The starting design is a nanobody that the model cannot place with any certainty on its target, a DUF1858 domain-containing protein from Desulfobacter. All structures and effects on binding here are computed rather than measured, so they may be mistaken.

Target sequence: MTDKSENSSSTGAIEPGMTVLDIVSTYSATQEVFKRWDDKAGECICCNALFEPLETVSEKYNLDLSALVQELKKAADNCRNRINP

Starting nanobody: EVQLQASGGGLVQAGGSLRLSCAASGRTSSILLMAWFRQAPGKEREFVTAILLLMGSRSYTDSVKGRFTISRDNAKNTVYLEMNSLKPEDTAVYYCATLIDPSGGGRRIEENFDYWGQGTQVTVSS

Residues are numbered sequentially along each chain, not by an antibody scheme. Every change is in one of the binder's loops, CDR1, CDR2 or CDR3. Each round is made on, and compared with, the baseline, meaning the best design up to that point.

Q: Round 1 makes L32P/S57R/S59D/I109F, touching all three loops. What is the effect?

A: The set is predicted to be deleterious and is dropped. It puts a rigid proline in CDR1, opposite charges in CDR2 and an aromatic ring in CDR3. The binder's position is uncertain both before and after, so no contact can explain the decline.

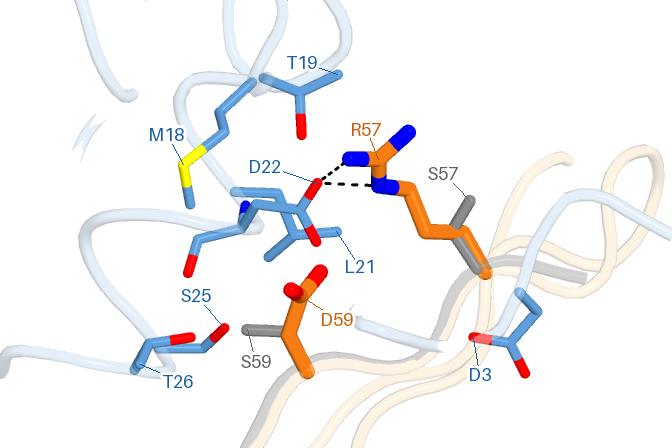
S59D and S57R near target residues including T19, L21, D22 and S25, with old side chains gray, new ones orange and the target's residues blue. Only one of the repeated predictions is pictured each time, with dashes for its possible hydrogen bonds; the description keeps to bonds found in a majority of the models.

Q: Round 2 tries L33Y/S103A, in CDR1 and CDR3. How does it fare?

A: This variant is less likely to bind, by the model. Tyrosine adds bulk and a hydroxyl at 33, while alanine removes a hydroxyl at 103. The nanobody still has no dependable placement, and the starting design remains the baseline.

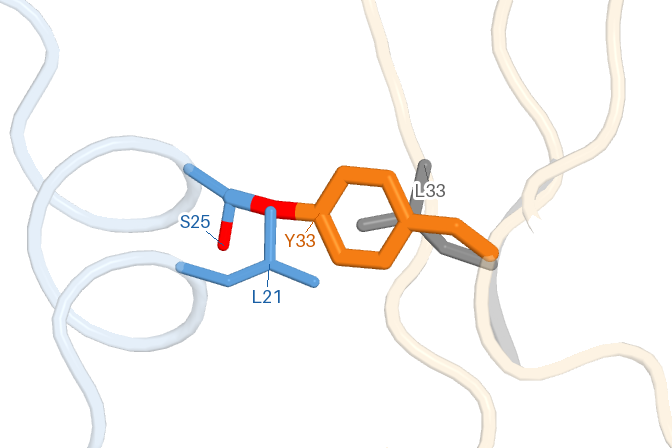
L33Y with target L21 and S25, the old binder overlaid on the new pose.

Q: What comes of round 3, S57K/S103L/G104A/I109L?

A: These changes are predicted to impair binding and are not kept. CDR2 gains a positive charge, and CDR3 gains nonpolar bulk while losing a flexible glycine. With no settled interface, the cost cannot be traced to any one of them.

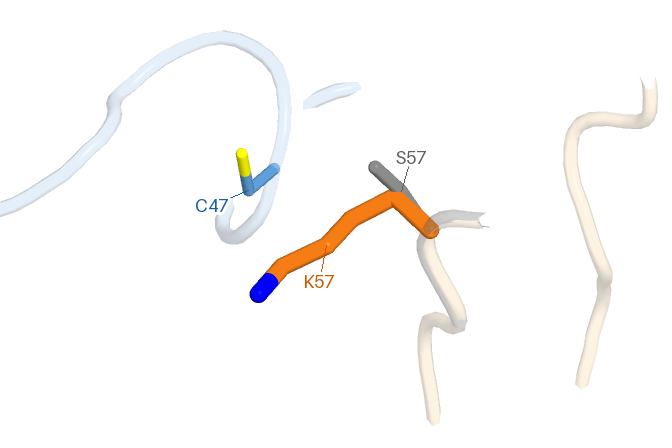
S57K with target C47, the old binder overlaid on the new pose.

Q: Round 4 makes CDR2 more polar with L52T/M55N. What does the model say?

A: The pair is predicted to be harmful, so both original residues stay. Losing two hydrophobic side chains may leave the loop less surface to bury against the target, but neither structure is reliable enough to confirm that.

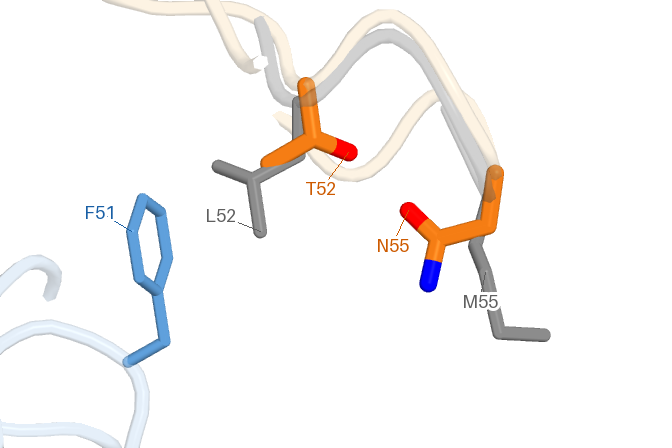
L52T and M55N with target F51, the old binder overlaid on the new pose.

Q: Round 5 combines L32S/L52I/R58K/I109K. Where does that leave the design?

A: Binding is less likely, by the model, and the baseline stands. The CDR2 changes are conservative, whereas those in CDR1 and CDR3 trade greasy side chains for polar or charged ones. The docking stays uncertain and gives no hint of which matters.

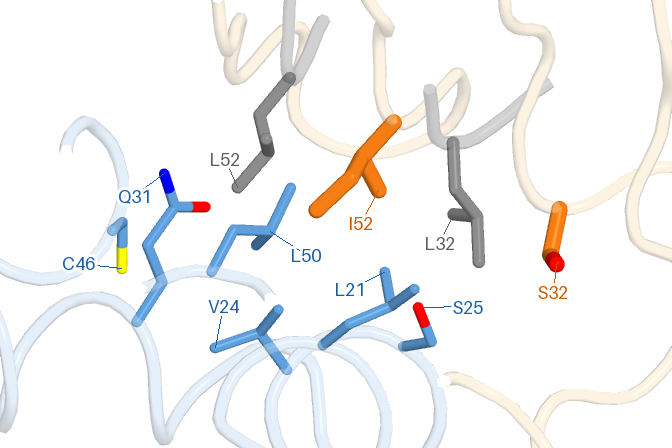
L52I and L32S near target L21, V24, S25, Q31, C46 and L50.

Q: Round 6 tests L54S alone, in CDR2. What happens?

A: The change is predicted to be neutral and is not adopted. A small hydroxyl-bearing side chain does about as well as leucine here, and neither gives the nanobody a definite place on the target.

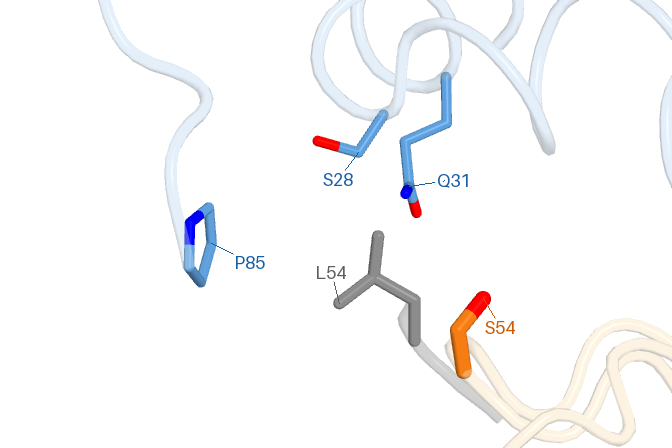
L54S with target S28, Q31 and P85.

Q: Round 7 brings in L54V/P102Y/G105T/N112T. How do they compare with the baseline?

A: Together they are predicted to be deleterious, and they are discarded. Replacing a proline and a glycine could reshape CDR3, since these residues strongly influence backbone geometry. That is conjecture, because the binder remains unplaced.

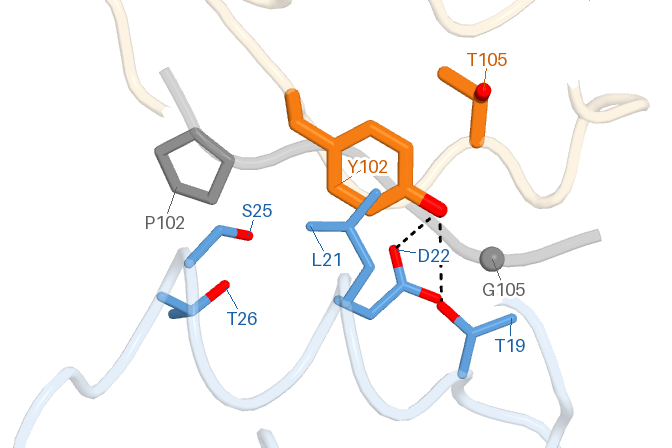
P102Y and G105T near target T19, L21, D22, S25 and T26.

Q: What is the verdict on round 8, S57K/G104S?

A: The model predicts impaired binding, so nothing carries forward. As in round 3, a lysine enters CDR2 and CDR3 loses the glycine at 104. The two changes cannot be separated, and there are no trustworthy contacts to inspect.

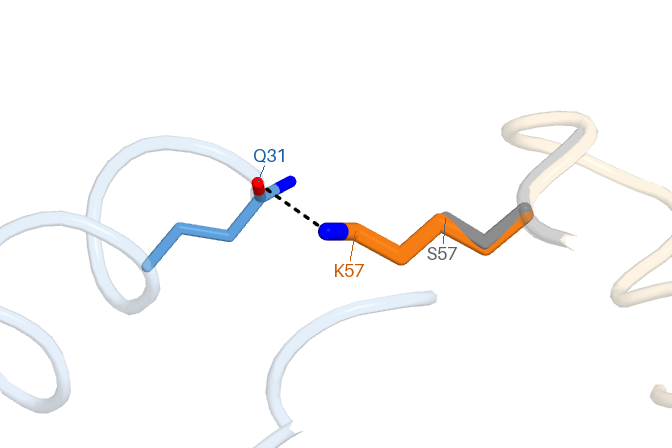
S57K with target Q31, the old binder overlaid on the new pose.

Q: Round 9 puts two arginines in CDR2 with S57R/S59R. What follows?

A: This pair is predicted to be harmful and is set aside. With the binder's R58, it creates a run of long, positive side chains, yet no firm pose appears. Every variant with a basic residue at 57 has fallen behind, though always in company with other changes.

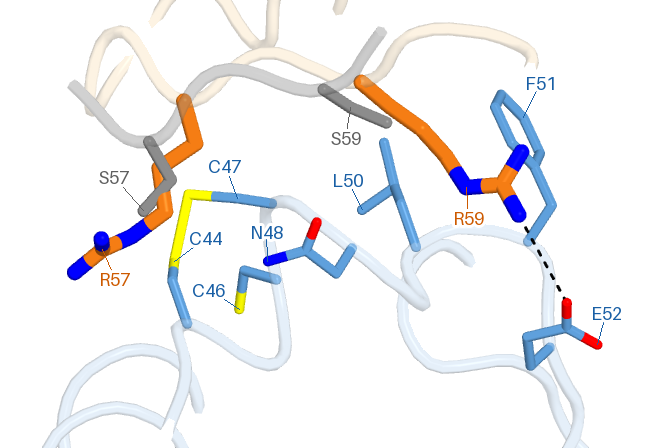
S59R and S57R near target residues including C47, N48, L50, F51 and E52.

Q: Round 10 adds a tyrosine to both CDR2 and CDR3 with R58Y/G105Y. What is the result?

A: By the model, the nanobody is less likely to bind, and the baseline is unchanged. Tyrosine is common in antibody interfaces, but its ring needs a suitable surface to lie against. No such fit is established here.

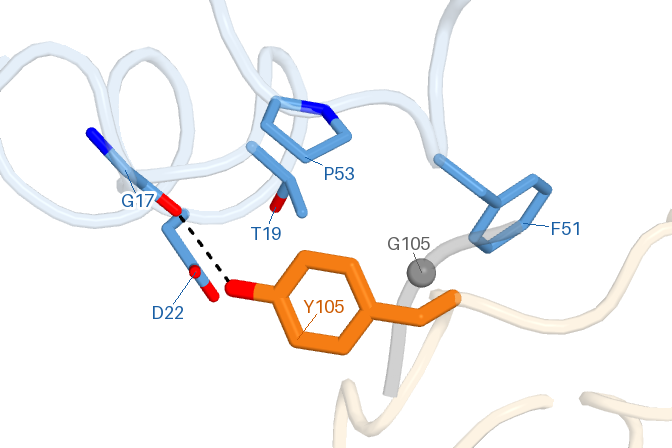
G105Y near target G17, T19, D22, F51 and P53, the old binder overlaid on the new pose.

Q: Round 11 makes the single CDR1 change L32F. How does it do?

A: It is predicted to impair binding, so leucine stays. Both residues are hydrophobic, which suggests that size or shape is the issue, although the placement is too doubtful to show how.

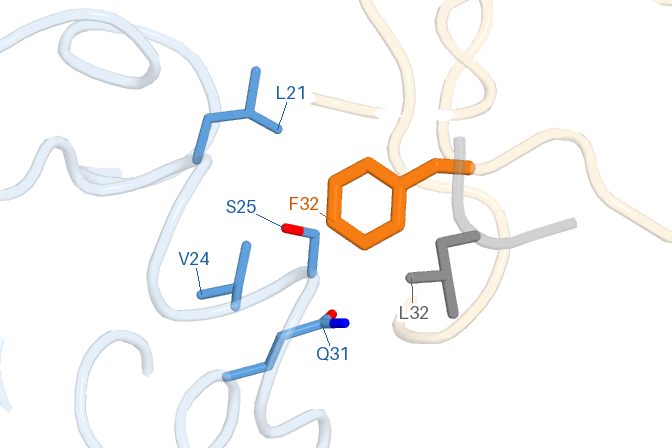
L32F with target L21, V24, S25 and Q31.

Q: Round 12 removes a CDR3 side chain with S103G. What does that do?

A: The change is predicted to be beneficial and becomes the new baseline. The nanobody now takes up a defined position, with its G103 just grazing target T26. Elsewhere, binder L99 and N112 rest against target L21, P102 against T26, and S59 against L50.

The light touch at G103 hardly explains the gain. More plausibly, glycine lets the loop bend or approach the target in a way serine hinders. That would fit the poorer results with alanine and leucine at 103, though those came with other changes.

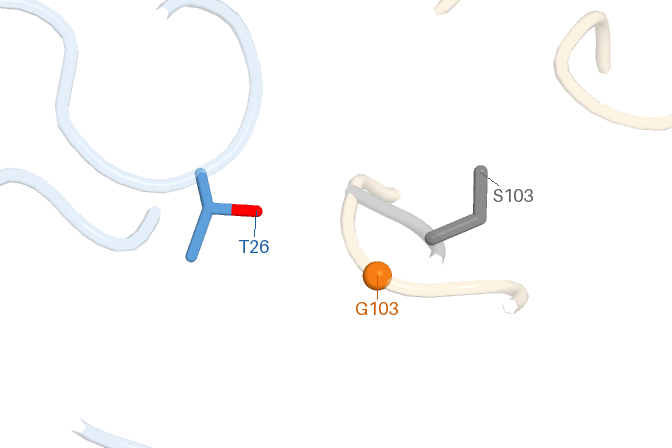
S103G with target T26, the old binder overlaid on the new pose.

Q: Round 13 applies R58A/L99Y/G106T/N112L, one change in CDR2 and three in CDR3. What is the outcome?

A: The set is predicted to improve binding greatly, and all four changes enter the baseline. Binder Y99 keeps leucine's contact with target L21 and also reaches S25. T106 meets target P53, where glycine had no consistent partner. L112 lies against target F51, a good nonpolar match, whereas asparagine sat by L21. A58 only brushes target C47, as arginine did.

The interface shifts around them. The backbones of binder G103 and G104 now hydrogen-bond to target D22, and binder L33 gains contact with L50. Binder S59 lets go of L50, and P102 leaves T26. Better hydrophobic packing and a well-seated CDR3 probably both contribute, but this round cannot divide the credit.

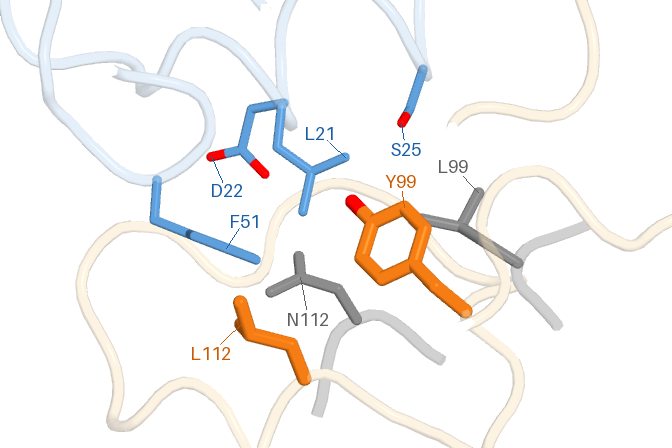
L99Y and N112L with target L21, D22, S25 and F51.

Q: Round 14 returns to L32F on this baseline. How does it fare here?

A: It is predicted to be strongly deleterious and is rejected. Binder L32 touches target S25, and phenylalanine extends that to L21 and V24. However, binder L33 loses both L21 and L50, and P102 loses S25. The ring seems to push its neighbors out of place, which would agree with round 11. A residue can gain contacts while the interface as a whole suffers.

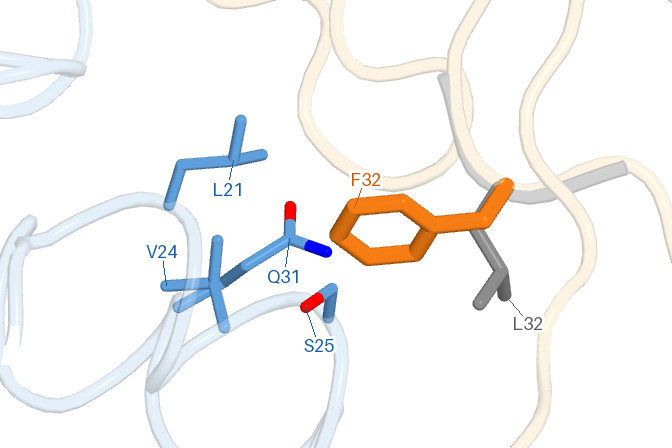
L32F with target L21, V24, S25 and Q31, the old binder overlaid on the new pose.

Q: Round 15 restores the original CDR3 leucine with Y99L. What is the effect?

A: The design is far less likely to bind, by the model, so tyrosine is retained. Binder Y99 lies against target L21 and S25, while leucine only skims L21. The backbone hydrogen bonds from binder G103, G104 and G105 to target D22 also disappear.

This single change shows that Y99 matters in the modelled interface. Its ring probably does double duty, covering the target helix and holding the glycine stretch where it can meet the aspartate.

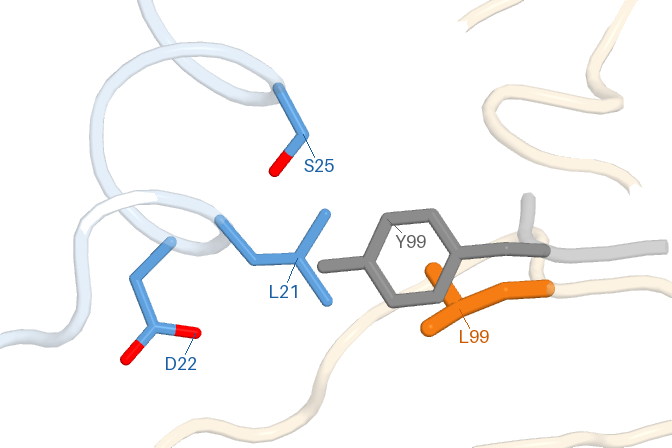
Y99L with target L21, D22 and S25.

Q: Round 16 pairs L54S in CDR2 with R108P in CDR3. What does the model make of them?

A: The pair is predicted to be helpful, and both join the baseline. Binder L54 leaned on target S28 and Q31, whereas serine forms a hydrogen bond to Q31, a reasonable match for this polar spot. Position 108 has no lasting contact with the target as either residue, so any benefit from proline would be indirect, perhaps through stiffening the loop.

Neither change can claim the gain alone. L54S was neutral in round 6, so either it needs an already seated binder or R108P supplies the improvement.

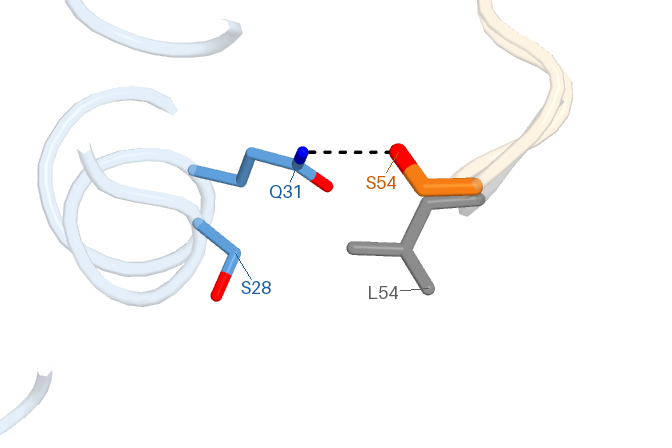
L54S with target S28 and Q31.

Q: Round 17 tries L32F/M55L/Y99M/I109M across all three loops. What happens?

A: The combination is predicted to be very harmful and is dropped. In the baseline, binder L32 lightly touches target S25, M55 lies along Q31 and K35, Y99 covers L21 and S25, and I109 meets F51. After the changes, the model can no longer place the binder reliably.

L32F and the loss of Y99 were each costly alone, so they are the likeliest causes. M55L and I109M cannot be judged separately.

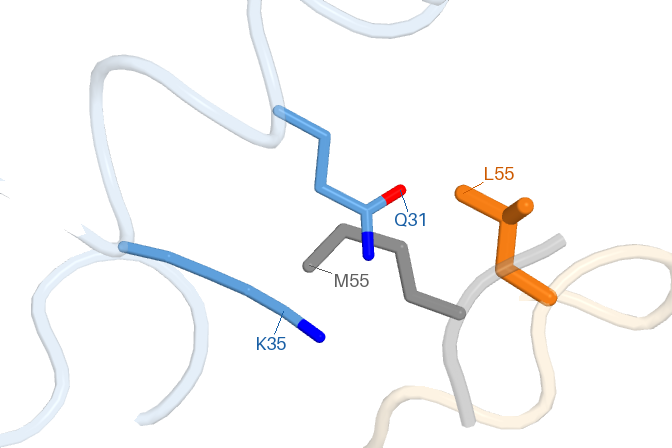
M55L with target Q31 and K35.

The best design overall comes from round 16 and carries L54S/R58A/L99Y/S103G/G106T/R108P/N112L. It is far more likely to bind than the starting design, by the model, and its interface is predicted with confidence.

Final nanobody: EVQLQASGGGLVQAGGSLRLSCAASGRTSSILLMAWFRQAPGKEREFVTAILLSMGSASYTDSVKGRFTISRDNAKNTVYLEMNSLKPEDTAVYYCATYIDPGGGTRPIEELFDYWGQGTQVTVSS

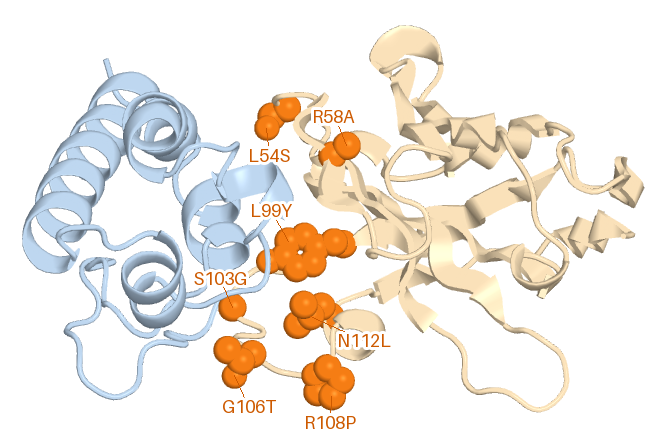
The whole final complex, with the target pale blue, the binder pale orange and the side chains that differ from the start as orange spheres.

For this target, the predictions favor hydrophobic cover over L21 and V24 on a helix and over the loop residues L50 and F51. Binder L33 bridges L21, L50 and F51, while L52 meets V24 and L50. Framework F47, I109 and L112 gather around target F51, with T106 on nearby P53. The best-supported side chain is tyrosine at binder position 99, lying over target L21 and S25, with P102 also against S25.

Alongside that packing, the predictions favor glycines at binder positions 103 to 105, whose backbone hydrogen-bonds to target D22. In CDR2, the modelled interface uses small polar residues, S54 bonding to target Q31 and S59 to the backbone of C47, while the long M55 rests on Q31 and K35, though none of these is shown to help by itself.

The clearest things to avoid, by the model, are phenylalanine at binder position 32 and trading the ring at 99 for an aliphatic side chain. Adding side chains to the glycine stretch or positive charge at 57 also looks unfavorable, though that evidence comes mostly from combined changes in designs with no settled pose.